Binding a bacterial DUF4440 domain-containing protein

This site on a bacterial DUF4440 domain-containing protein mixes aromatic and aliphatic side chains with charged groups and exposed backbone. A binder must cover the nonpolar surface while compensating the polar groups it takes away from water. All structures and binding effects described here are computed, not measured.

The target sequence: MSARDFINAYETALGTQNWASVAPLISEQAIVIFSNGALHAGKDAVRTAYERNFQAIQNETYQISNVRWLSETADSASYVFEFHWSGFIEGQPASGSGRGTTVLAREGNHWRLVGEHLGPKT

The starting minibinder, 74 residues long, is our first baseline: MSERYVRRTVRDRDGREYDVTLRIRRDADGTFTVLATPIYGYGGLIAKEFLNLDSGDDIDDEELDRLAQEAVDQ

Computed backbone of the complex, before any changes:
Amino acid sequence: MSARDFINAYETALGTQNWASVAPLISEQAIVIFSNGALHAGKDAVRTAYERNFQAIQNETYQISNVRWLSETADSASYVFEFHWSGFIEGQPASGSGRGTTVLAREGNHWRLVGEHLGPKT
Amino acid sequence: MSERYVRRTVRDRDGREYDVTLRIRRDADGTFTVLATPIYGYGGLIAKEFLNLDSGDDIDDEELDRLAQEAVDQ
Repeated sequence: MSARDFINAYETALGTQNWASVAPLISEQAIVIFSNGALHAGKDAVRTAYERNFQAIQNETYQISNVRWLSETADSASYVFEFHWSGFIEGQPASGSGRGTTVLAREGNHWRLVGEHLGPKT
Repeated sequence: MSERYVRRTVRDRDGREYDVTLRIRRDADGTFTVLATPIYGYGGLIAKEFLNLDSGDDIDDEELDRLAQEAVDQ
């Protein structure tokens, strides 16, 4: 299973809005920086941050596009991308987008997110 | 008791442009509760609640702008 298969799995997992679906894709030592600059270190902090977004956005769809791979080895990979999500907040249509960088590592037979930094589109 | 929604675009001190959704509810005592949810990329979805707003018959646009700005300046 290549690192490139991770992107579809991650996109699908985020679309479930269920941490149980996302958790297998996240390293215990993961660090995620959301677009507002908030840094979440470790899988427990990452869980809390993702669950907050899942709770705030109803019927979320999260899409990853325009992927450019920076590196891909047997044990690590990194790529830059664009993201777009849509859904409802308090019953009203809402959406957001931006660019990001994700770093993956192979842990056993699984590719896992070890780092992600999200920013704005412009 | 009725609710209405408005949207504002505001910038924080660093120049980040947020879309803010404000839910406005008149409470039984005649005051207002406003829930402001800023959106910036994927993050900044931490809503801020403003309770017991005494604004007469309705909250005007200038006050809504102020509340939206306060929510992003958190």

The first design combines R7K and Y42Q, and its predicted engagement of the target wanes. In the baseline, binder Arg7 on the first strand only grazes the target. Tyr42, in a binder loop, sits among target Phe34, Tyr62, Phe83, Trp85 and Leu118 and hydrogen-bonds to Glu60. The variant cannot be placed reliably. Losing the ring is the likelier cause, although the two mutations are not separated.

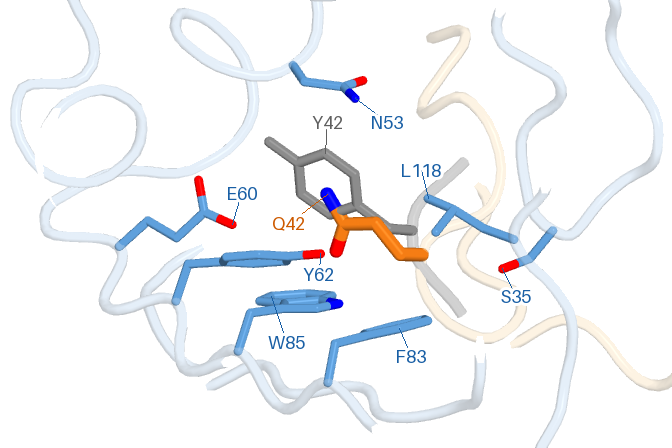
Y42Q near target Tyr62, Phe83 and Trp85, with the old side chain gray, the new one orange and target residues blue. Each close-up shows one of several predicted models, with close polar atoms joined by dashes; only those that persist from model to model count as bonds in the text.

Swapping in Y40E is expected to leave a weaker binder. Binder Tyr40, in the same loop, rests against target Ser35 and Pro120. No dependable pose emerges for glutamate, which is plausibly a poor partner for a proline ring.

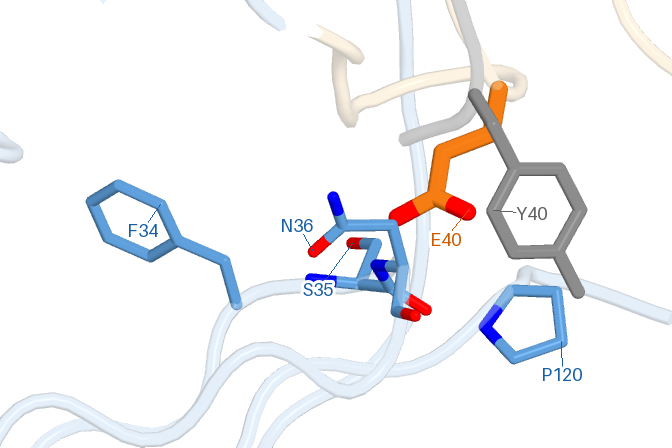
Y40E, overlaid on the baseline pose, near target Ser35 and Pro120.

Compared with the baseline, L45S is predicted to bind worse. Leu45 of the binder loop meets target Ile57 in a nonpolar contact. Small, polar serine probably cannot replace it, though this complex is uncertain.

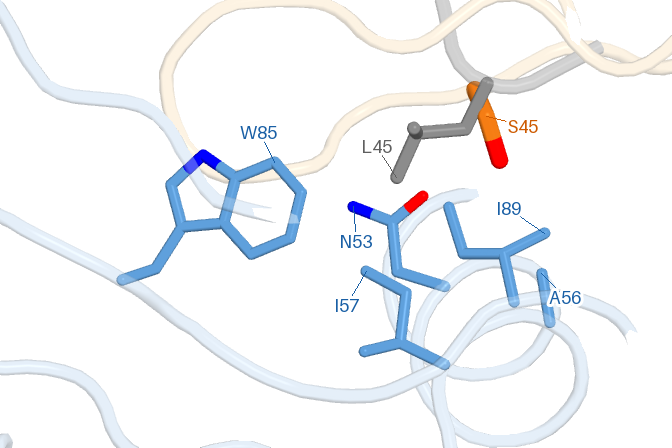
L45S beside target Ala56, Ile57 and Ile89.

The design carrying R16M and T37M shows reduced computed binding. Binder Arg16, on the second strand, brushes target Ser35 and Asn36, while binder Thr37, on the third, lies against target Ile89. With no trustworthy structure, we cannot assign the loss to either methionine.

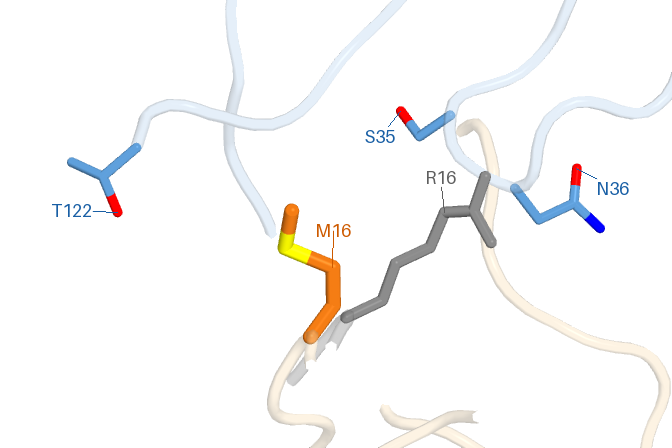
R16M, overlaid on the baseline pose, near target Ser35, Asn36 and Thr122.

With G41E, modelled engagement weakens. The backbone of binder Gly41 hydrogen-bonds to target Trp85. Glycine fits tight spaces and unusual turns, so a side chain may crowd or distort the loop, but the variant's placement is too uncertain to tell.

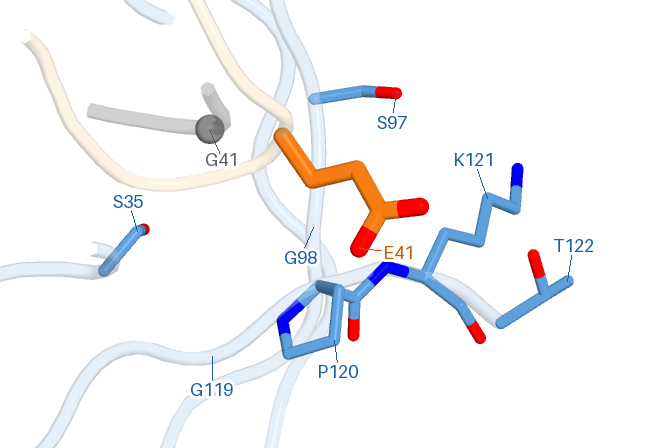
G41E, overlaid on the baseline pose, near target Ser35, Ser97 and Pro120.

Introducing Y42R and L45A together is predicted to weaken the binder. Arginine brings charge to the position facing the target's aromatic pocket, and alanine shortens the side chain that reaches target Ile57. Either could hurt, and there is no reliable pose to distinguish them.

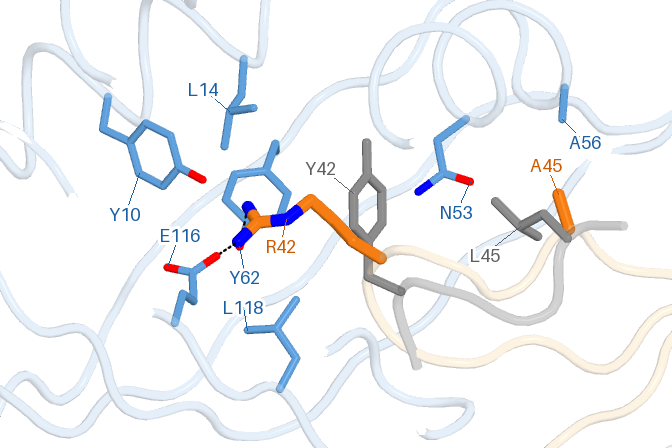
Y42R and L45A with target Asn53, Ala56, Tyr62 and Leu118.

Set against the baseline, G41T is judged worse in predicted binding, and its position on the target is unresolved. Threonine is neutral, so charge alone cannot explain both results at binder position 41. A need for glycine's size or flexibility near target Trp85 would fit both.

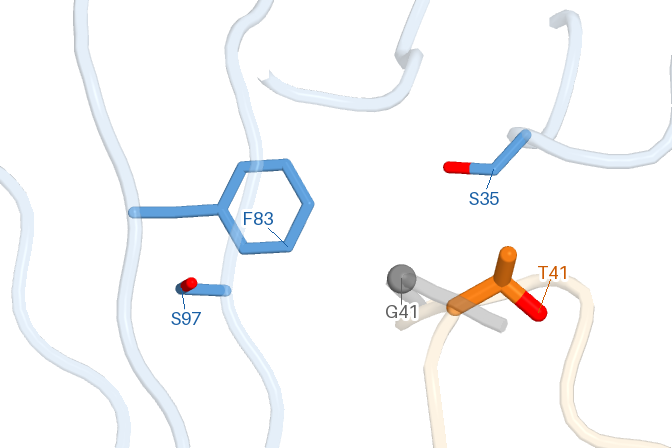
G41T near target Ser35, Phe83 and Ser97.

Pairing Y40I with G41L gives reduced modelled binding. The binder gives up both the ring against target Pro120 and the glycine bonded to target Trp85. No clear pose results, but hydrophobic replacements do not appear sufficient, at least in this combination.

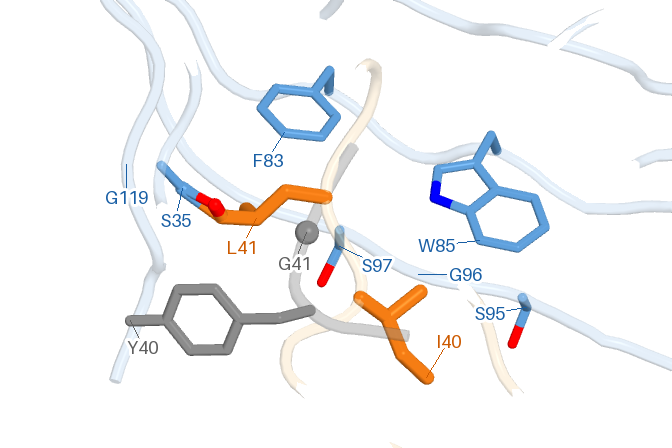
Y40I and G41L near target Ser35, Phe83 and Trp85.

With V6A, predicted engagement intensifies. Binder Val6, on the first strand, has no steady target contact, and alanine only grazes target Gln92. Elsewhere, binder Thr21 now meets Gln92 and binder Leu45 reaches target Ala56, suggesting that the smaller side chain helps indirectly by letting the binder settle. This design becomes the baseline.

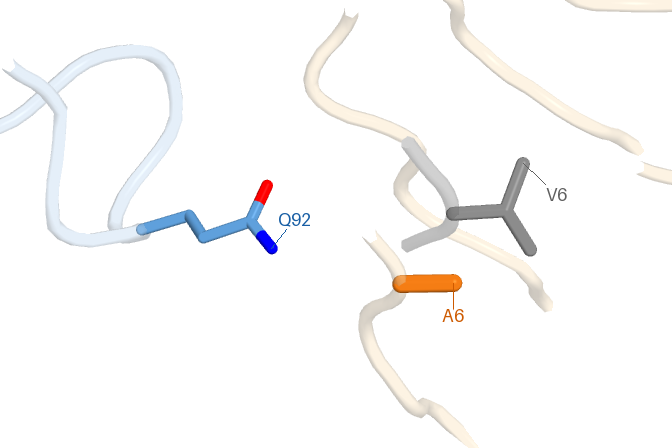
V6A beside target Gln92.

Swapping in T21L is expected to make a stronger binder. Threonine at this second-strand position touches target Gln92. Leucine keeps that contact and adds target Ile89, probably because its longer, nonpolar side chain can cover the isoleucine. The baseline now carries V6A and T21L.

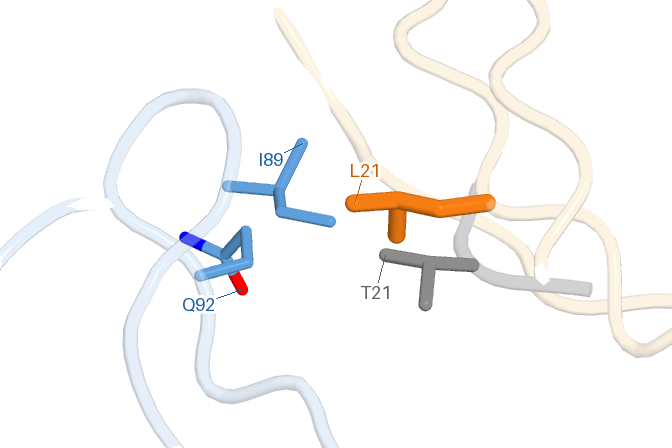
T21L with target Ile89 and Gln92.

Against this baseline, R16Y with Y42L is predicted to bind far worse. Binder Arg16 by now hydrogen-bonds to the backbone of target Asn36, so both mutations replace residues with real contacts. Leucine is nonpolar but lacks the flat ring and hydroxyl of binder Tyr42, and may fill the pocket poorly. Without a credible pose, each mutation's share remains unknown.

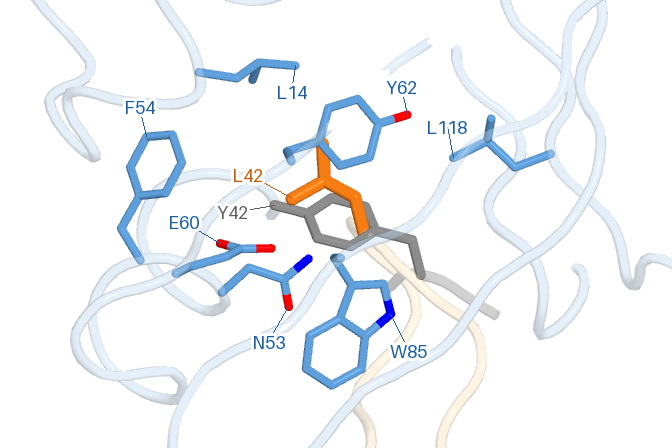
Y42L among target Glu60, Tyr62, Trp85 and Leu118.

R16S alone shows reduced computed binding. The bond to target Asn36 disappears, and serine merely skims target Lys121. Although binder Tyr42 gains target Tyr50, the binder's third strand loses contacts from Leu35 to target Glu90 and from Thr37 and Ile39 to target Ile89. Arginine's long reach may therefore help seat the whole sheet.

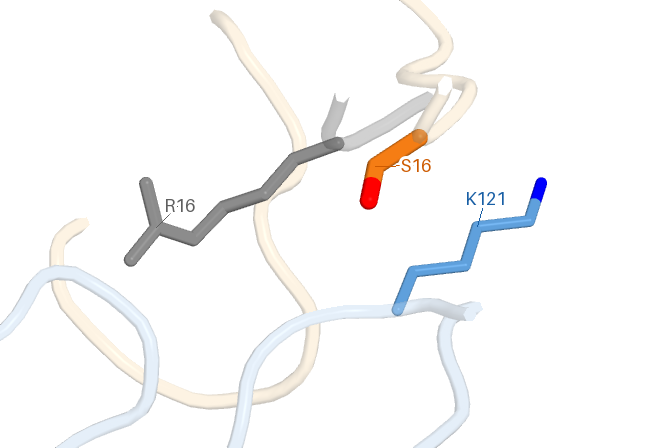
R16S near target Lys121, with the old binder overlaid on the new pose.

With R16E, predicted engagement wanes. Glutamate trades target Asn36 for contact with target Pro120 and a hydrogen bond to Thr122. Meanwhile binder Leu35, Thr37 and Tyr40 let go of target Glu90, Ile89 and Pro120, respectively. A new local bond apparently does not repay losses across the interface.

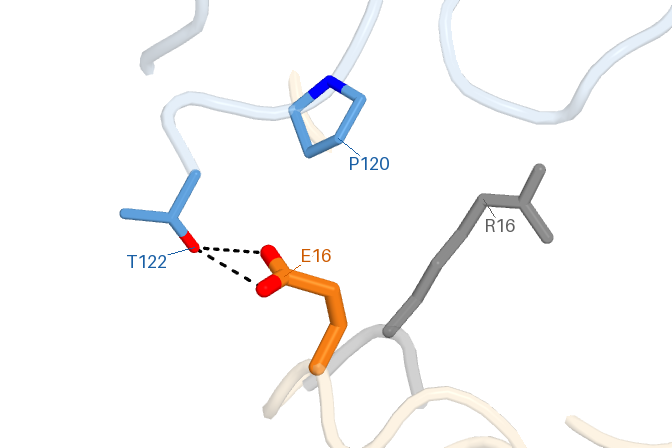
R16E near target Pro120 and Thr122, with the old binder overlaid on the new pose.

Introducing Y40N and G44D is expected to make a far stronger binder. Binder Tyr40 lies against target Ser35, Asn36 and Pro120, whereas asparagine meets Pro120 and Lys121 and hydrogen-bonds to the lysine's backbone. Gly44 of the binder loop hardly reaches the target, but aspartate hydrogen-bonds to target Asn36 and His40 and forms a salt bridge with Arg52.

Farther away, binder Glu17 and Asp19 gain salt bridges to target Lys121, and binder Tyr42 gains target Tyr50 while losing Glu60. The new polar network plausibly explains the gain, though neither mutation is tested alone. Both join the baseline.

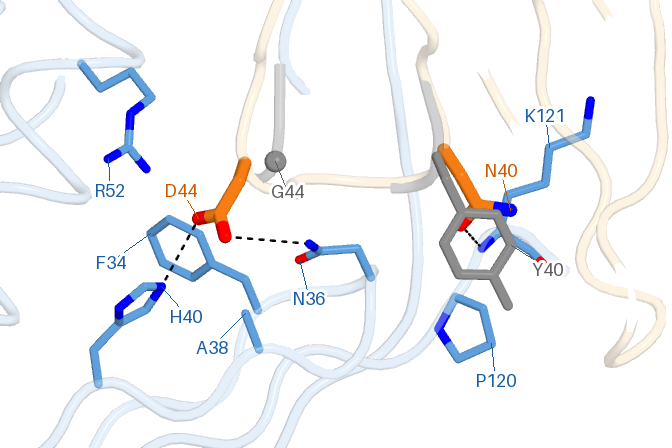
Y40N and G44D with target Asn36, His40, Arg52, Pro120 and Lys121.

Compared with that design, D44E is judged worse in predicted binding. Glutamate keeps the bonds to target His40 and Arg52 and touches Phe34 and Ala38, and binder Tyr42 regains target Glu60. However, both the side-chain and backbone hydrogen bonds to target Asn36 vanish. Since the charge is the same, the extra methylene probably spoils the geometry, and Asp44 stays in the binder.

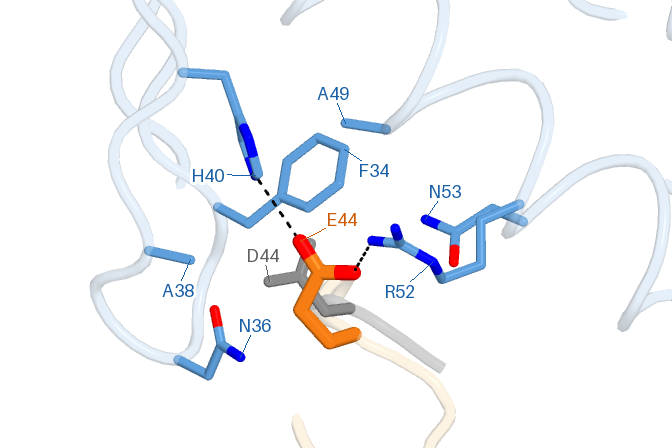
D44E among target Phe34, Asn36, His40 and Arg52.

The design with R7G and Y42K shows greatly reduced modelled binding. In the baseline, binder Arg7 hydrogen-bonds to the backbone of target Pro93. Glycine removes that side chain and may loosen the strand, while lysine would bring charge into the aromatic pocket. The complex cannot be modelled with confidence, so both explanations remain inferences.

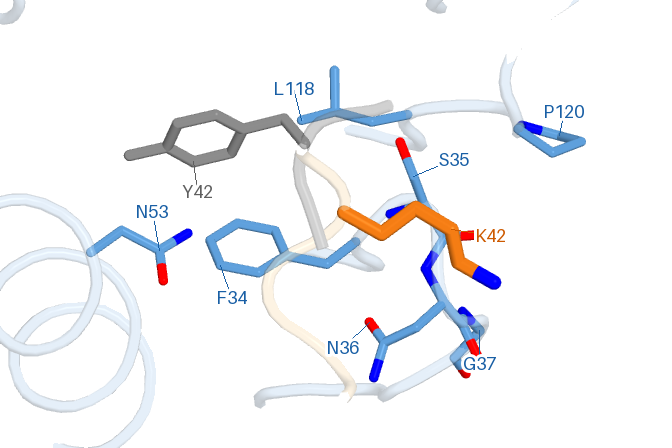
Y42K, overlaid on the baseline pose, near target Phe34, Ser35, Asn53 and Leu118.

The best design overall carries V6A, T21L, Y40N and G44D. It is predicted to bind far better than the start, and its interface is modelled with confidence.

Its sequence: MSERYARRTVRDRDGREYDVLLRIRRDADGTFTVLATPINGYGDLIAKEFLNLDSGDDIDDEELDRLAQEAVDQ

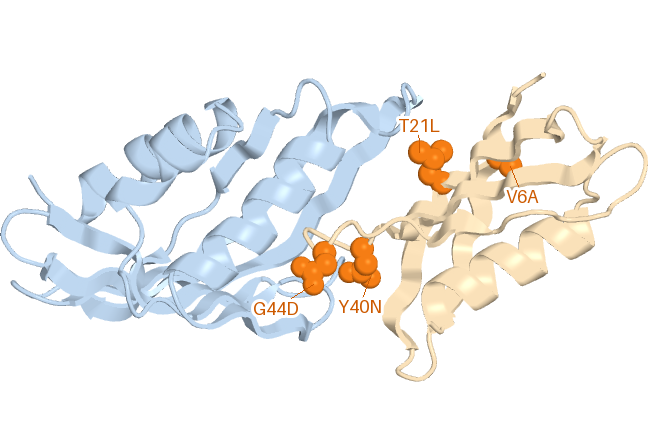
The final complex, with the target pale blue, the binder pale orange and side chains that differ from the start as orange spheres.

For this target, the predictions favor a binder loop with Tyr42 in the aromatic pocket and its backbone bonded to target Ser35, glycine at position 41, and nonpolar Leu45 against target Ala56 and Ile57. Around that core they favor short polar side chains, tested as a pair: Asn40 toward target Lys121, and Asp44 toward target Asn36, His40 and Arg52.

On the binder's sheet, they favor small Ala6, Arg16 reaching the target backbone, and Leu21 joining Thr37 and Ile39 against target Ile89. The best model also pairs binder Glu17 and Asp19 with target Lys121, and binder Arg23 with target Glu90. The predictions disfavor a side chain at binder position 41, glutamate at 40 or 44, serine at 45, and serine or glutamate at 16. Every design replacing Tyr42 also fares worse, although each carries a second mutation.